Substitutions in a minibinder against a RimJ/RimL family N-acetyltransferase

The target was a protein N-acetyltransferase of the RimJ/RimL family from Sphingobacteriaceae.

Target sequence: MAIQLETDRLILKQFSEEDAAYLFELNNDPDVTRYVGEGAYKSIDDVRNFIKNYNQYEQYAQGRLNMFNKQTGEYIGWCGLKYLADKNYSDLGYRLLKRHWGKGYATEAAIACLDYGFKVLNLDKIIGTAMKENTASINVFKKLGLKYSHDNDCGEQPGVVYVITKENWGM

Starting binder sequence: EEEAEALRQFLEQLRRRRNSRAARRAEPALEAGSDDASPDELEKILSAALSANGFDDFRFPPSGIVIVLKAGGRKTKIILRR

A model of the two together, with the target as the first chain:
């Protein structure tokens, strides 16, 4: 099953091996990855292997979705849900190319992902995690109505968990 | 091919068909000759389930399911392809 979301300005669609160069650029920009506890990919082939083995779509009807501008076709980044099987709830995440920051794209895409998760998949709870220093990401969580829950490290860095439930999703 | 289990679970909640699910689980012979509903039957079941749960804007193109959600002047289109 293939998942696609559309908003006023965005098309969100599954990772594809033919789009691997976009994800490579995104994850190799140090400004984008400043608050992410992951290293850069060593090659585009490593990205293709990641995409090939990405099982969230088929297993859980969830997963990160590449964002494209609907009018221009330009790649913006990704946004989406990730089911955490060991916790039995899902995580909302997003990552945008720096040139596309400050335009409301993260919030717009995340609203669509929350609509999908709560209204179509009938999920009970979705979290967002961020490093404590990542105020931009935390502000997006607050705009979406997520509430602070507790601290939890993001890799080796201090982090926070924000939470929203189906009952509280009203956007 | 494996169908998305989350979509099937979602649709079951919408249709409120606990008895059919219980009967299927209790009767292993379903694998012997019983299949999923035909495409037309599945579409009727999905349509009824979506309507019963308050969805009022959805379609079943040959490629899958399209659901349109509207809230606060915004529109989210959800497309699930087979």
């Amino acid at each position: 099953m293939a998942i696609q979301l559309e908003t006023d300005r965005l098309i969100l669609k599954q990772f594809s091996e033919e789009d691997a160069a976009y994800l490579f650029e995104l994850n190799n920009d140090p400004d984008v990855t400043r608050y992410v506890g992951e290293g850069a990919y060593k090659s585009i082939d490593d990205v293709r292997n990641f995409i090939k083995n990405y099982n969230q779509y088929e297993q859980y009807a969830q997963g990160r979705l590449n964002m494209f501008n609907k009018q221009t076709g330009e790649y913006i980044g990704w946004c989406g849900l990730k089911y955490l099987a060991d916790k039995n709830y899902s995580d909302l995440g997003y990552r945008l190319l720096k040139r596309h920051w400050g335009k409301g794209y993260a919030t717009e895409a995340a609203i669509a992902c929350l609509d999908y998760g709560f209204k179509v998949l009938n999920l009970d709870k979705i979290i967002g995690t961020a490093m404590k220093e990542n105020t931009a990401s935390i502000n997006v969580f607050k705009k979406l109505g997520l509430k602070y829950s507790h601290d939890n490290d993001c890799g080796e860095q201090p982090g926070v968990v924000y939470v929203i439930t189906k009952e509280n999703w009203g956007m | 091919e494996e169908e998305a289990e989350a979509l099937r679970q979602f649709l079951e909640q919408l249709r409120r068909r606990r008895n059919s699910r219980a009967a299927r689980r209790a009767e292993p012979a379903l694998e012997a000759g019983s299949d999923d509903a035909s495409p037309d039957e599945l579409e009727k079941i999905l349509s009824a389930a979506l309507s019963a749960n308050g969805f009022d804007d959805f379609r079943f193109p040959p490629s899958g399911i399209v659901i349109v959600l509207k809230a606060g002047g915004r529109k989210t289109k959800i497309i699930l392809r087979r």

All structures and binding effects were predicted computationally, not measured.

1. Arg74→Lys, in strand 3 of the binder, gave a poorer predicted binder than the starting design, which remained the baseline. Arg74 had rested against target Ile111 and formed a salt bridge with target Asp115, despite the nearby positive charge of target Lys119. Lysine made no stable contact. Since it preserved the charge, arginine's longer reach and guanidinium group probably mattered.

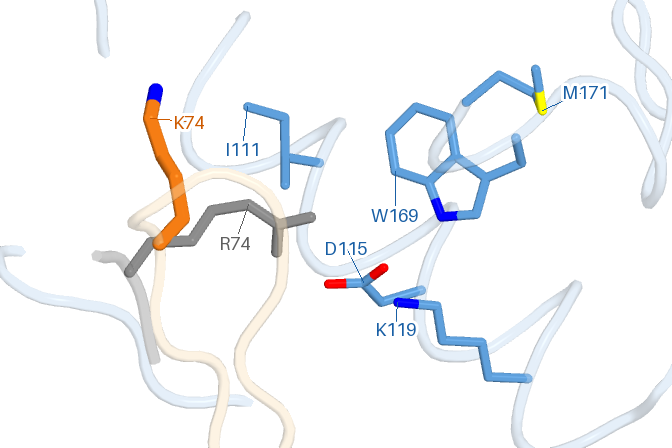
Binder Arg74→Lys with target Ile111, Asp115 and Lys119, showing the old side chain in gray, the new one in orange and target residues in blue. These views use one predicted model apiece and draw its polar contacts as dashes; the discussion ignores those that don't recur across predictions.

2. Ala6→Tyr, in binder helix 1, produced a predicted gain and entered the baseline. Alanine had no consistent partner, whereas the larger tyrosine reached target Met1, plausibly giving that flexible hydrophobic side chain a ring to lie against. Binder Thr76 and Arg81 also gained packing against target Asp115 and Ala2, respectively.

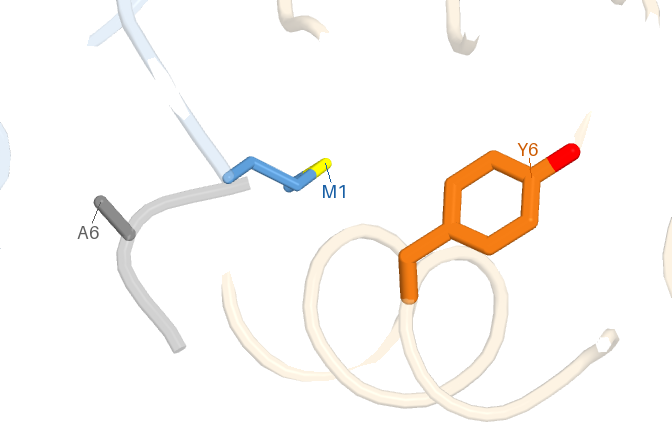
Binder Ala6→Tyr with target Met1, the old binder superimposed on the new pose.

3. The candidate combining Lys77→Ala and Arg81→Trp in strand 3 was inferior by the score and was dropped. Both positions kept their backbone hydrogen bonds, to target Glu6 and Ala2 respectively, but alanine lacked lysine's packing against Glu6. Binder Trp81 gained a hydrogen bond to target Gln4 and binder Leu80 met target Ile3, while binder Tyr6 and Thr76 lost their packing against target Met1 and Asp115. The loss could not be assigned to either substitution alone.

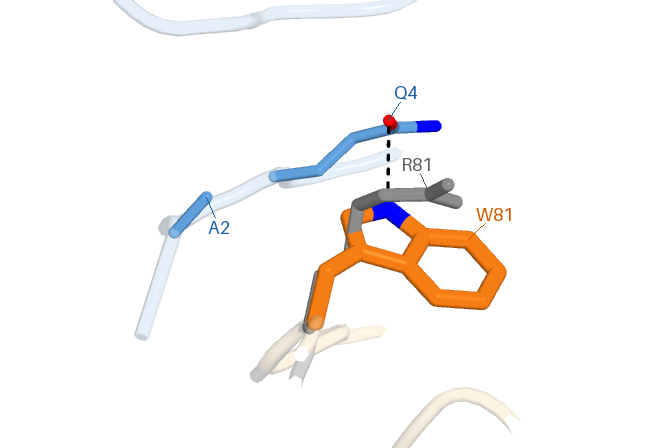
Binder Arg81→Trp with target Ala2 and Gln4.

4. Arg74→Tyr with Ile78→Tyr, both in strand 3, caused a large predicted loss, leaving the baseline unchanged. The binder could no longer be placed reliably, so its new contacts were unknown. In the baseline, Arg74 paired with target Asp115 and hydrogen-bonded to the backbone of target Met171, while Ile78 sat among target Leu5, Tyr116 and Val120. Removing the salt bridge and crowding this hydrophobic patch may both have contributed.

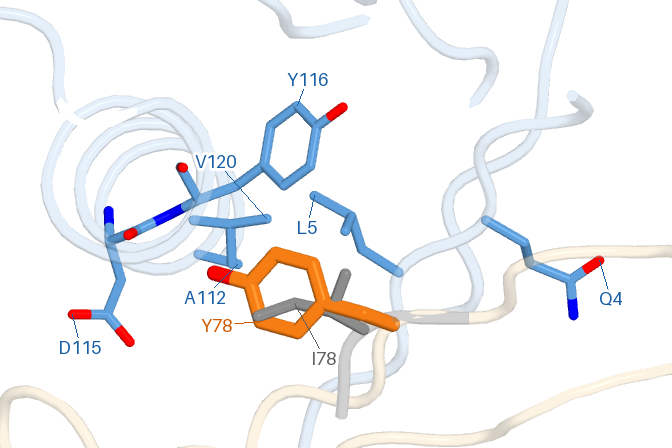
Binder Ile78→Tyr with target Leu5, Tyr116 and Val120.

5. Arg74→Phe was predicted to be damaging and was not kept. The ring preserved contact with target Ile111 but could supply neither the salt bridge to target Asp115 nor the hydrogen bond to target Met171. Binder Thr76 also lost its packing against Asp115. Hydrophobic contact apparently could not replace these polar interactions, even with the like charge near target Lys119 removed.

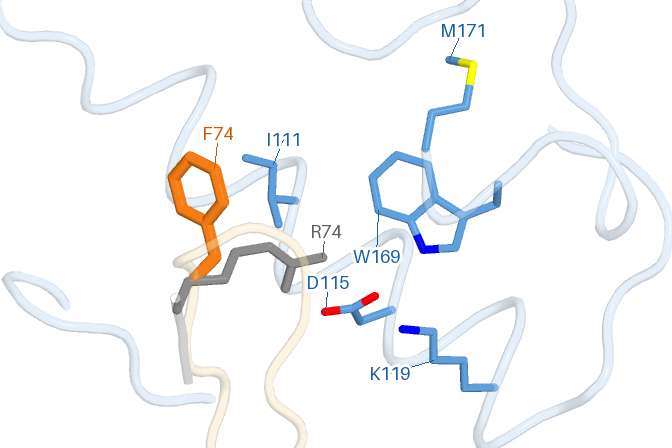
Binder Arg74→Phe with target Ile111, Asp115, Lys119 and Met171.

6. Ile65→Asn with Ile67→Asn, in strand 2, yielded a far poorer predicted binder, and the baseline stood. The isoleucines had only grazed target Met1 and Val120, respectively, yet the candidate had no reliable bound arrangement. Such light contacts did not explain the size of the loss. Polar side chains may have disturbed the binder's own hydrophobic packing, and asparagine is also less suited to strands than isoleucine.

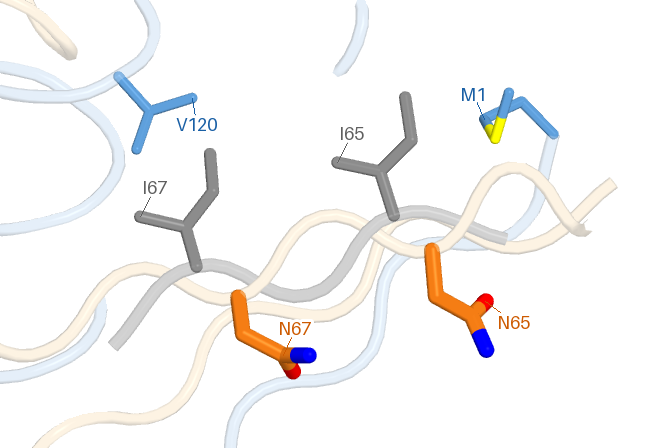
Binder Ile65→Asn and Ile67→Asn with target Met1 and Val120.

7. Arg81→Phe, near the end of strand 3, was inferior by the score and was set aside. Phenylalanine retained the backbone hydrogen bond and packing with target Ala2, and added packing against target Gln4. The contacts thus offered no clear explanation, although a purely hydrophobic ring may be a poor match for the polar glutamine.

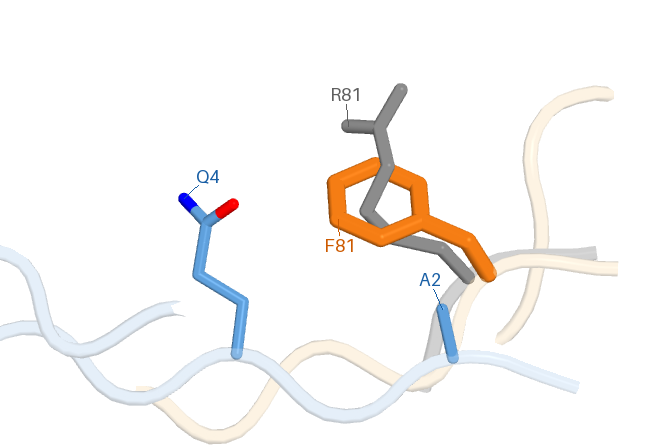
Binder Arg81→Phe with target Ala2 and Gln4.

8. With Gln13→Val in helix 1, the candidate was superior by the score and became the baseline. Glutamine had brushed target Val120 and Leu121, and valine made similarly light contact with target Met1, Ala61 and Leu121. Along the same helix, binder Gln9 gained packing against target Met1 and a hydrogen bond to its backbone, and binder Arg16 bonded to the backbone of target Gln59. A compact nonpolar residue may have let the helix settle more favorably on this surface.

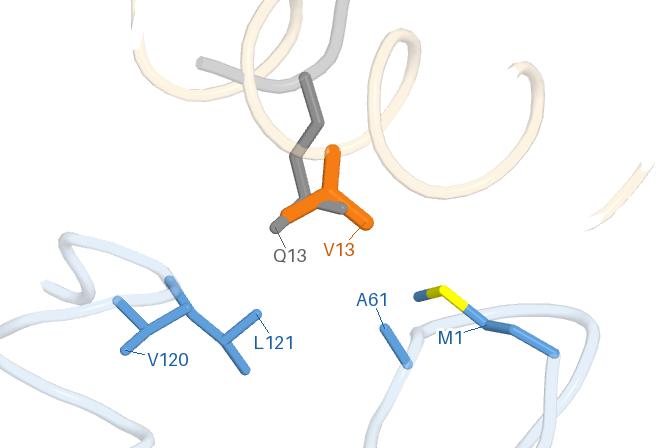
Binder Gln13→Val with target Met1, Ala61, Val120 and Leu121.

9. Phe55→Glu, in a binder loop, was predicted to be severely damaging and was discarded. The ring had lain against target Lys119 and Val120, whereas glutamate found no lasting partner, even in the oppositely charged lysine. Binder Leu50 and Ile67 now met target Val120, but binder Phe10 lost that contact and binder Gln9 disengaged from target Met1. The site appeared to need hydrophobic cover more than a complementary charge.

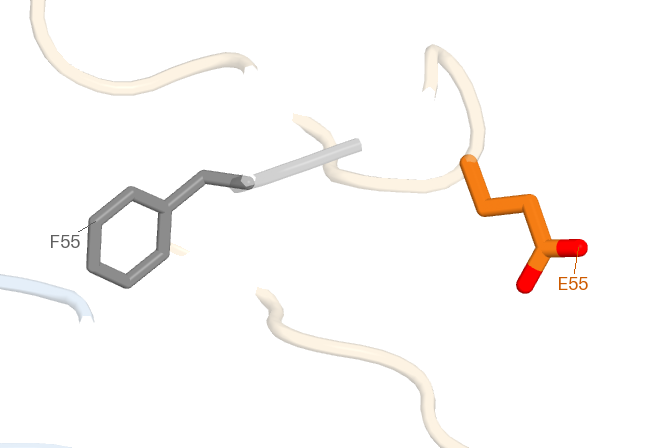
Binder Phe55→Glu, the old binder superimposed on the new pose, with no target residue near enough to be drawn.

10. Ile78→Val, in strand 3, was predicted to be tolerated, with no clear change, and the baseline kept isoleucine. Valine maintained the packing against target Leu5 and Tyr116. Although one carbon smaller, it is also hydrophobic and β-branched, which probably sufficed for this patch.

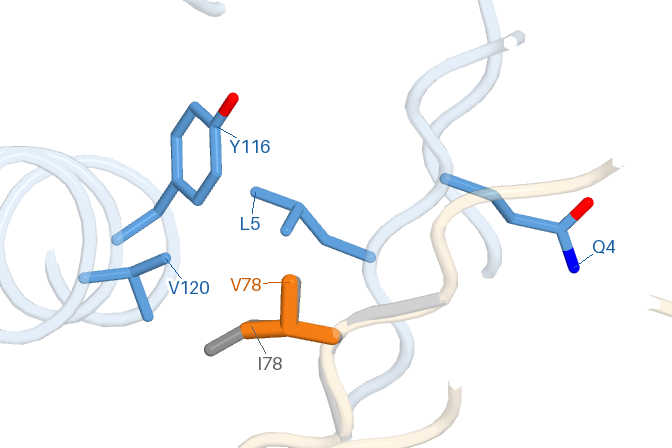
Binder Ile78→Val with target Leu5, Tyr116 and Val120.

11. Arg16→Ser, in helix 1, left predicted binding about the same and was not carried forward. Arginine's hydrogen bond to the backbone of target Gln59 disappeared, and the short serine formed nothing stable in its place. That bond therefore seemed to contribute little.

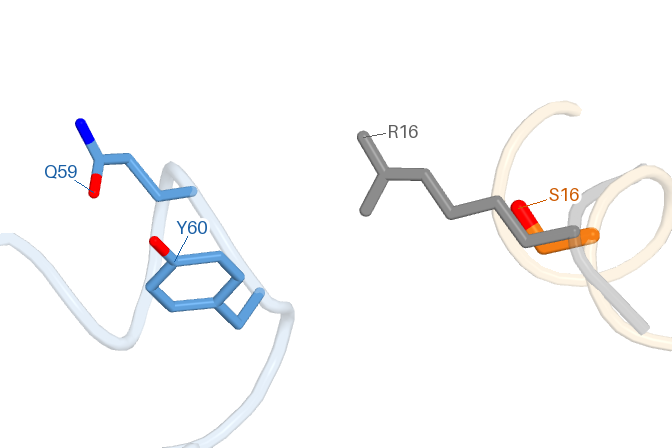
Binder Arg16→Ser with target Gln59 and Tyr60.

12. Arg81→His was comparable to the baseline by the score, and arginine was retained. Histidine kept the backbone hydrogen bond and packing with target Ala2 but lost packing against target Gln4. The bond from binder Arg16 to target Gln59 also lapsed. Since histidine was tolerated where phenylalanine was not, polarity may have mattered more here than the extent of packing.

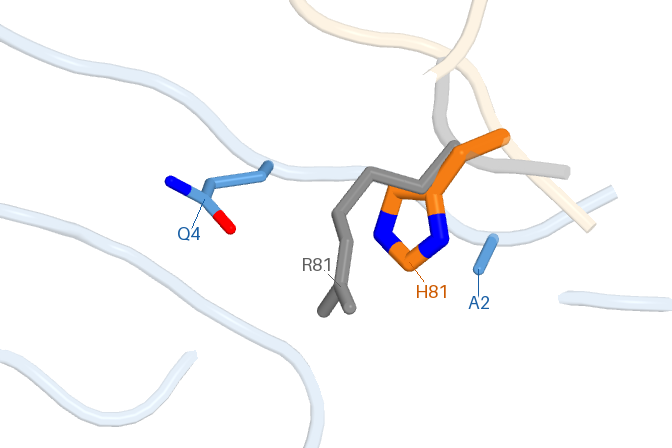
Binder Arg81→His with target Ala2 and Gln4.

13. Gln9→Arg in helix 1 and Asn53→Phe in helix 3 were together predicted to be advantageous, and both joined the baseline. Arg9 still lay against target Met1, but its hydrogen bond went to the backbone of target Glu58 instead of Met1. Binder Arg16 and Arg17 lost hydrogen bonds with target Gln59 and Asn122, respectively. Position 53 made no stable target contact before or after, so Arg9 offered the more direct explanation, but neither substitution was tested alone and Phe53 could have acted through the binder's fold.

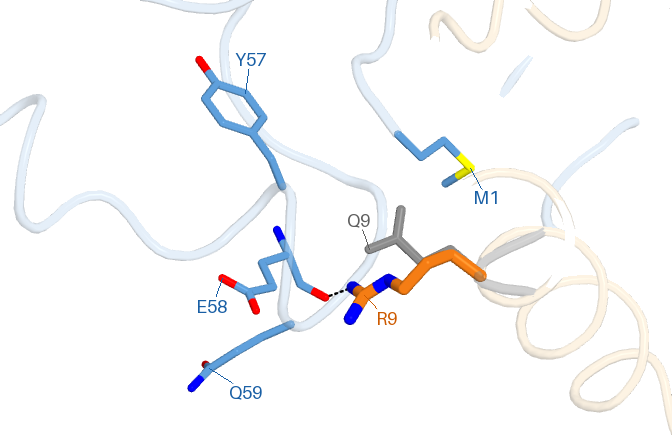
Binder Gln9→Arg with target Met1, Tyr57, Glu58 and Gln59.

14. Val13→Phe resulted in a predicted loss, so valine stayed. The ring pressed against target Leu121, which valine had only skimmed. However, binder Arg9 lost its contacts with target Met1 and Glu58, and binder Phe10 separated from target Val120. The added bulk probably improved local packing at the cost of displacing its neighbors on helix 1.

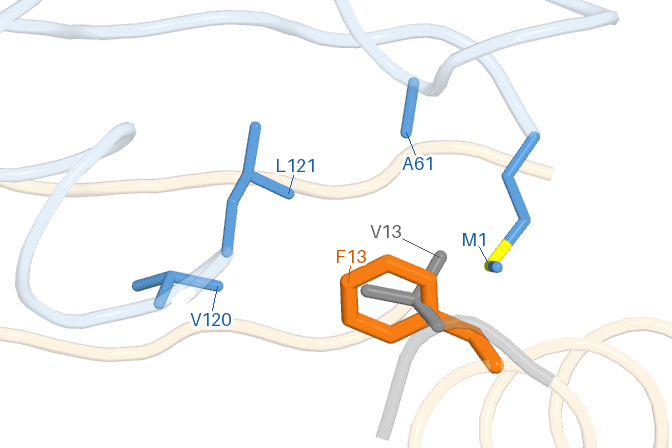
Binder Val13→Phe with target Met1, Ala61, Val120 and Leu121.

15. Val13→Phe combined with Arg74→Lys was far inferior to the baseline by the score and was rejected. Phe13 lay against target Val120 and Leu121, but binder Arg9 and Phe10 lost the same contacts as in the previous candidate. Lys74 only grazed target Ile111 and lacked arginine's bonds to target Asp115 and Met171. Each substitution had been unfavorable alone, and their costs appeared to accumulate.

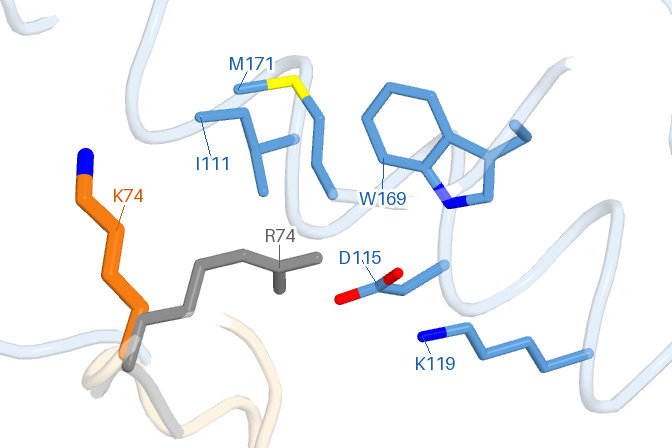
Binder Arg74→Lys with target Ile111, Asp115, Lys119 and Met171.

The best design was candidate 13, carrying Ala6→Tyr, Gln9→Arg, Gln13→Val and Asn53→Phe. It was a far better predicted binder than the starting design, and its interface was modelled with confidence.

Final binder sequence: EEEAEYLRRFLEVLRRRRNSRAARRAEPALEAGSDDASPDELEKILSAALSAFGFDDFRFPPSGIVIVLKAGGRKTKIILRR

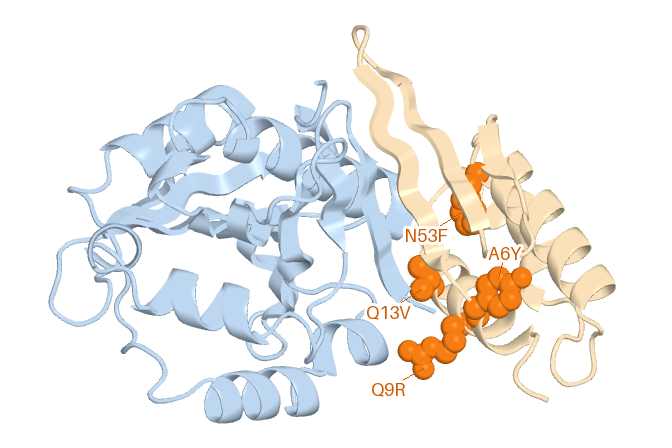
The whole final complex, with the target in pale blue, the binder in pale orange and side chains that differ from the start as orange spheres.

Overall, the predictions favored a binder whose strand 3 paired with the target's N-terminal strand, through backbone hydrogen bonds from binder Lys77, Ile79 and Arg81 to target Glu6, Gln4 and Ala2. Along this strand, they favored arginine at 74 to reach target Asp115, isoleucine or valine at 78 against target Leu5 and Tyr116, and polar arginine or histidine at 81. Hydrophobic binder residues covered the target helix around Lys119 and Val120: Phe55, along with the untested Phe10 and Leu69. On helix 1, the preferred set was Tyr6 against target Met1, a compact Val13, and Arg9, whose benefit was seen only alongside Phe53. Binder Arg16 appeared dispensable.

The predictions disfavored lysine or phenylalanine at binder position 74, phenylalanine at 13 or 81, and the alanine and tryptophan pair at 77 and 81. They weighed heavily against glutamate at 55, paired asparagines at 65 and 67, and paired tyrosines at 74 and 78.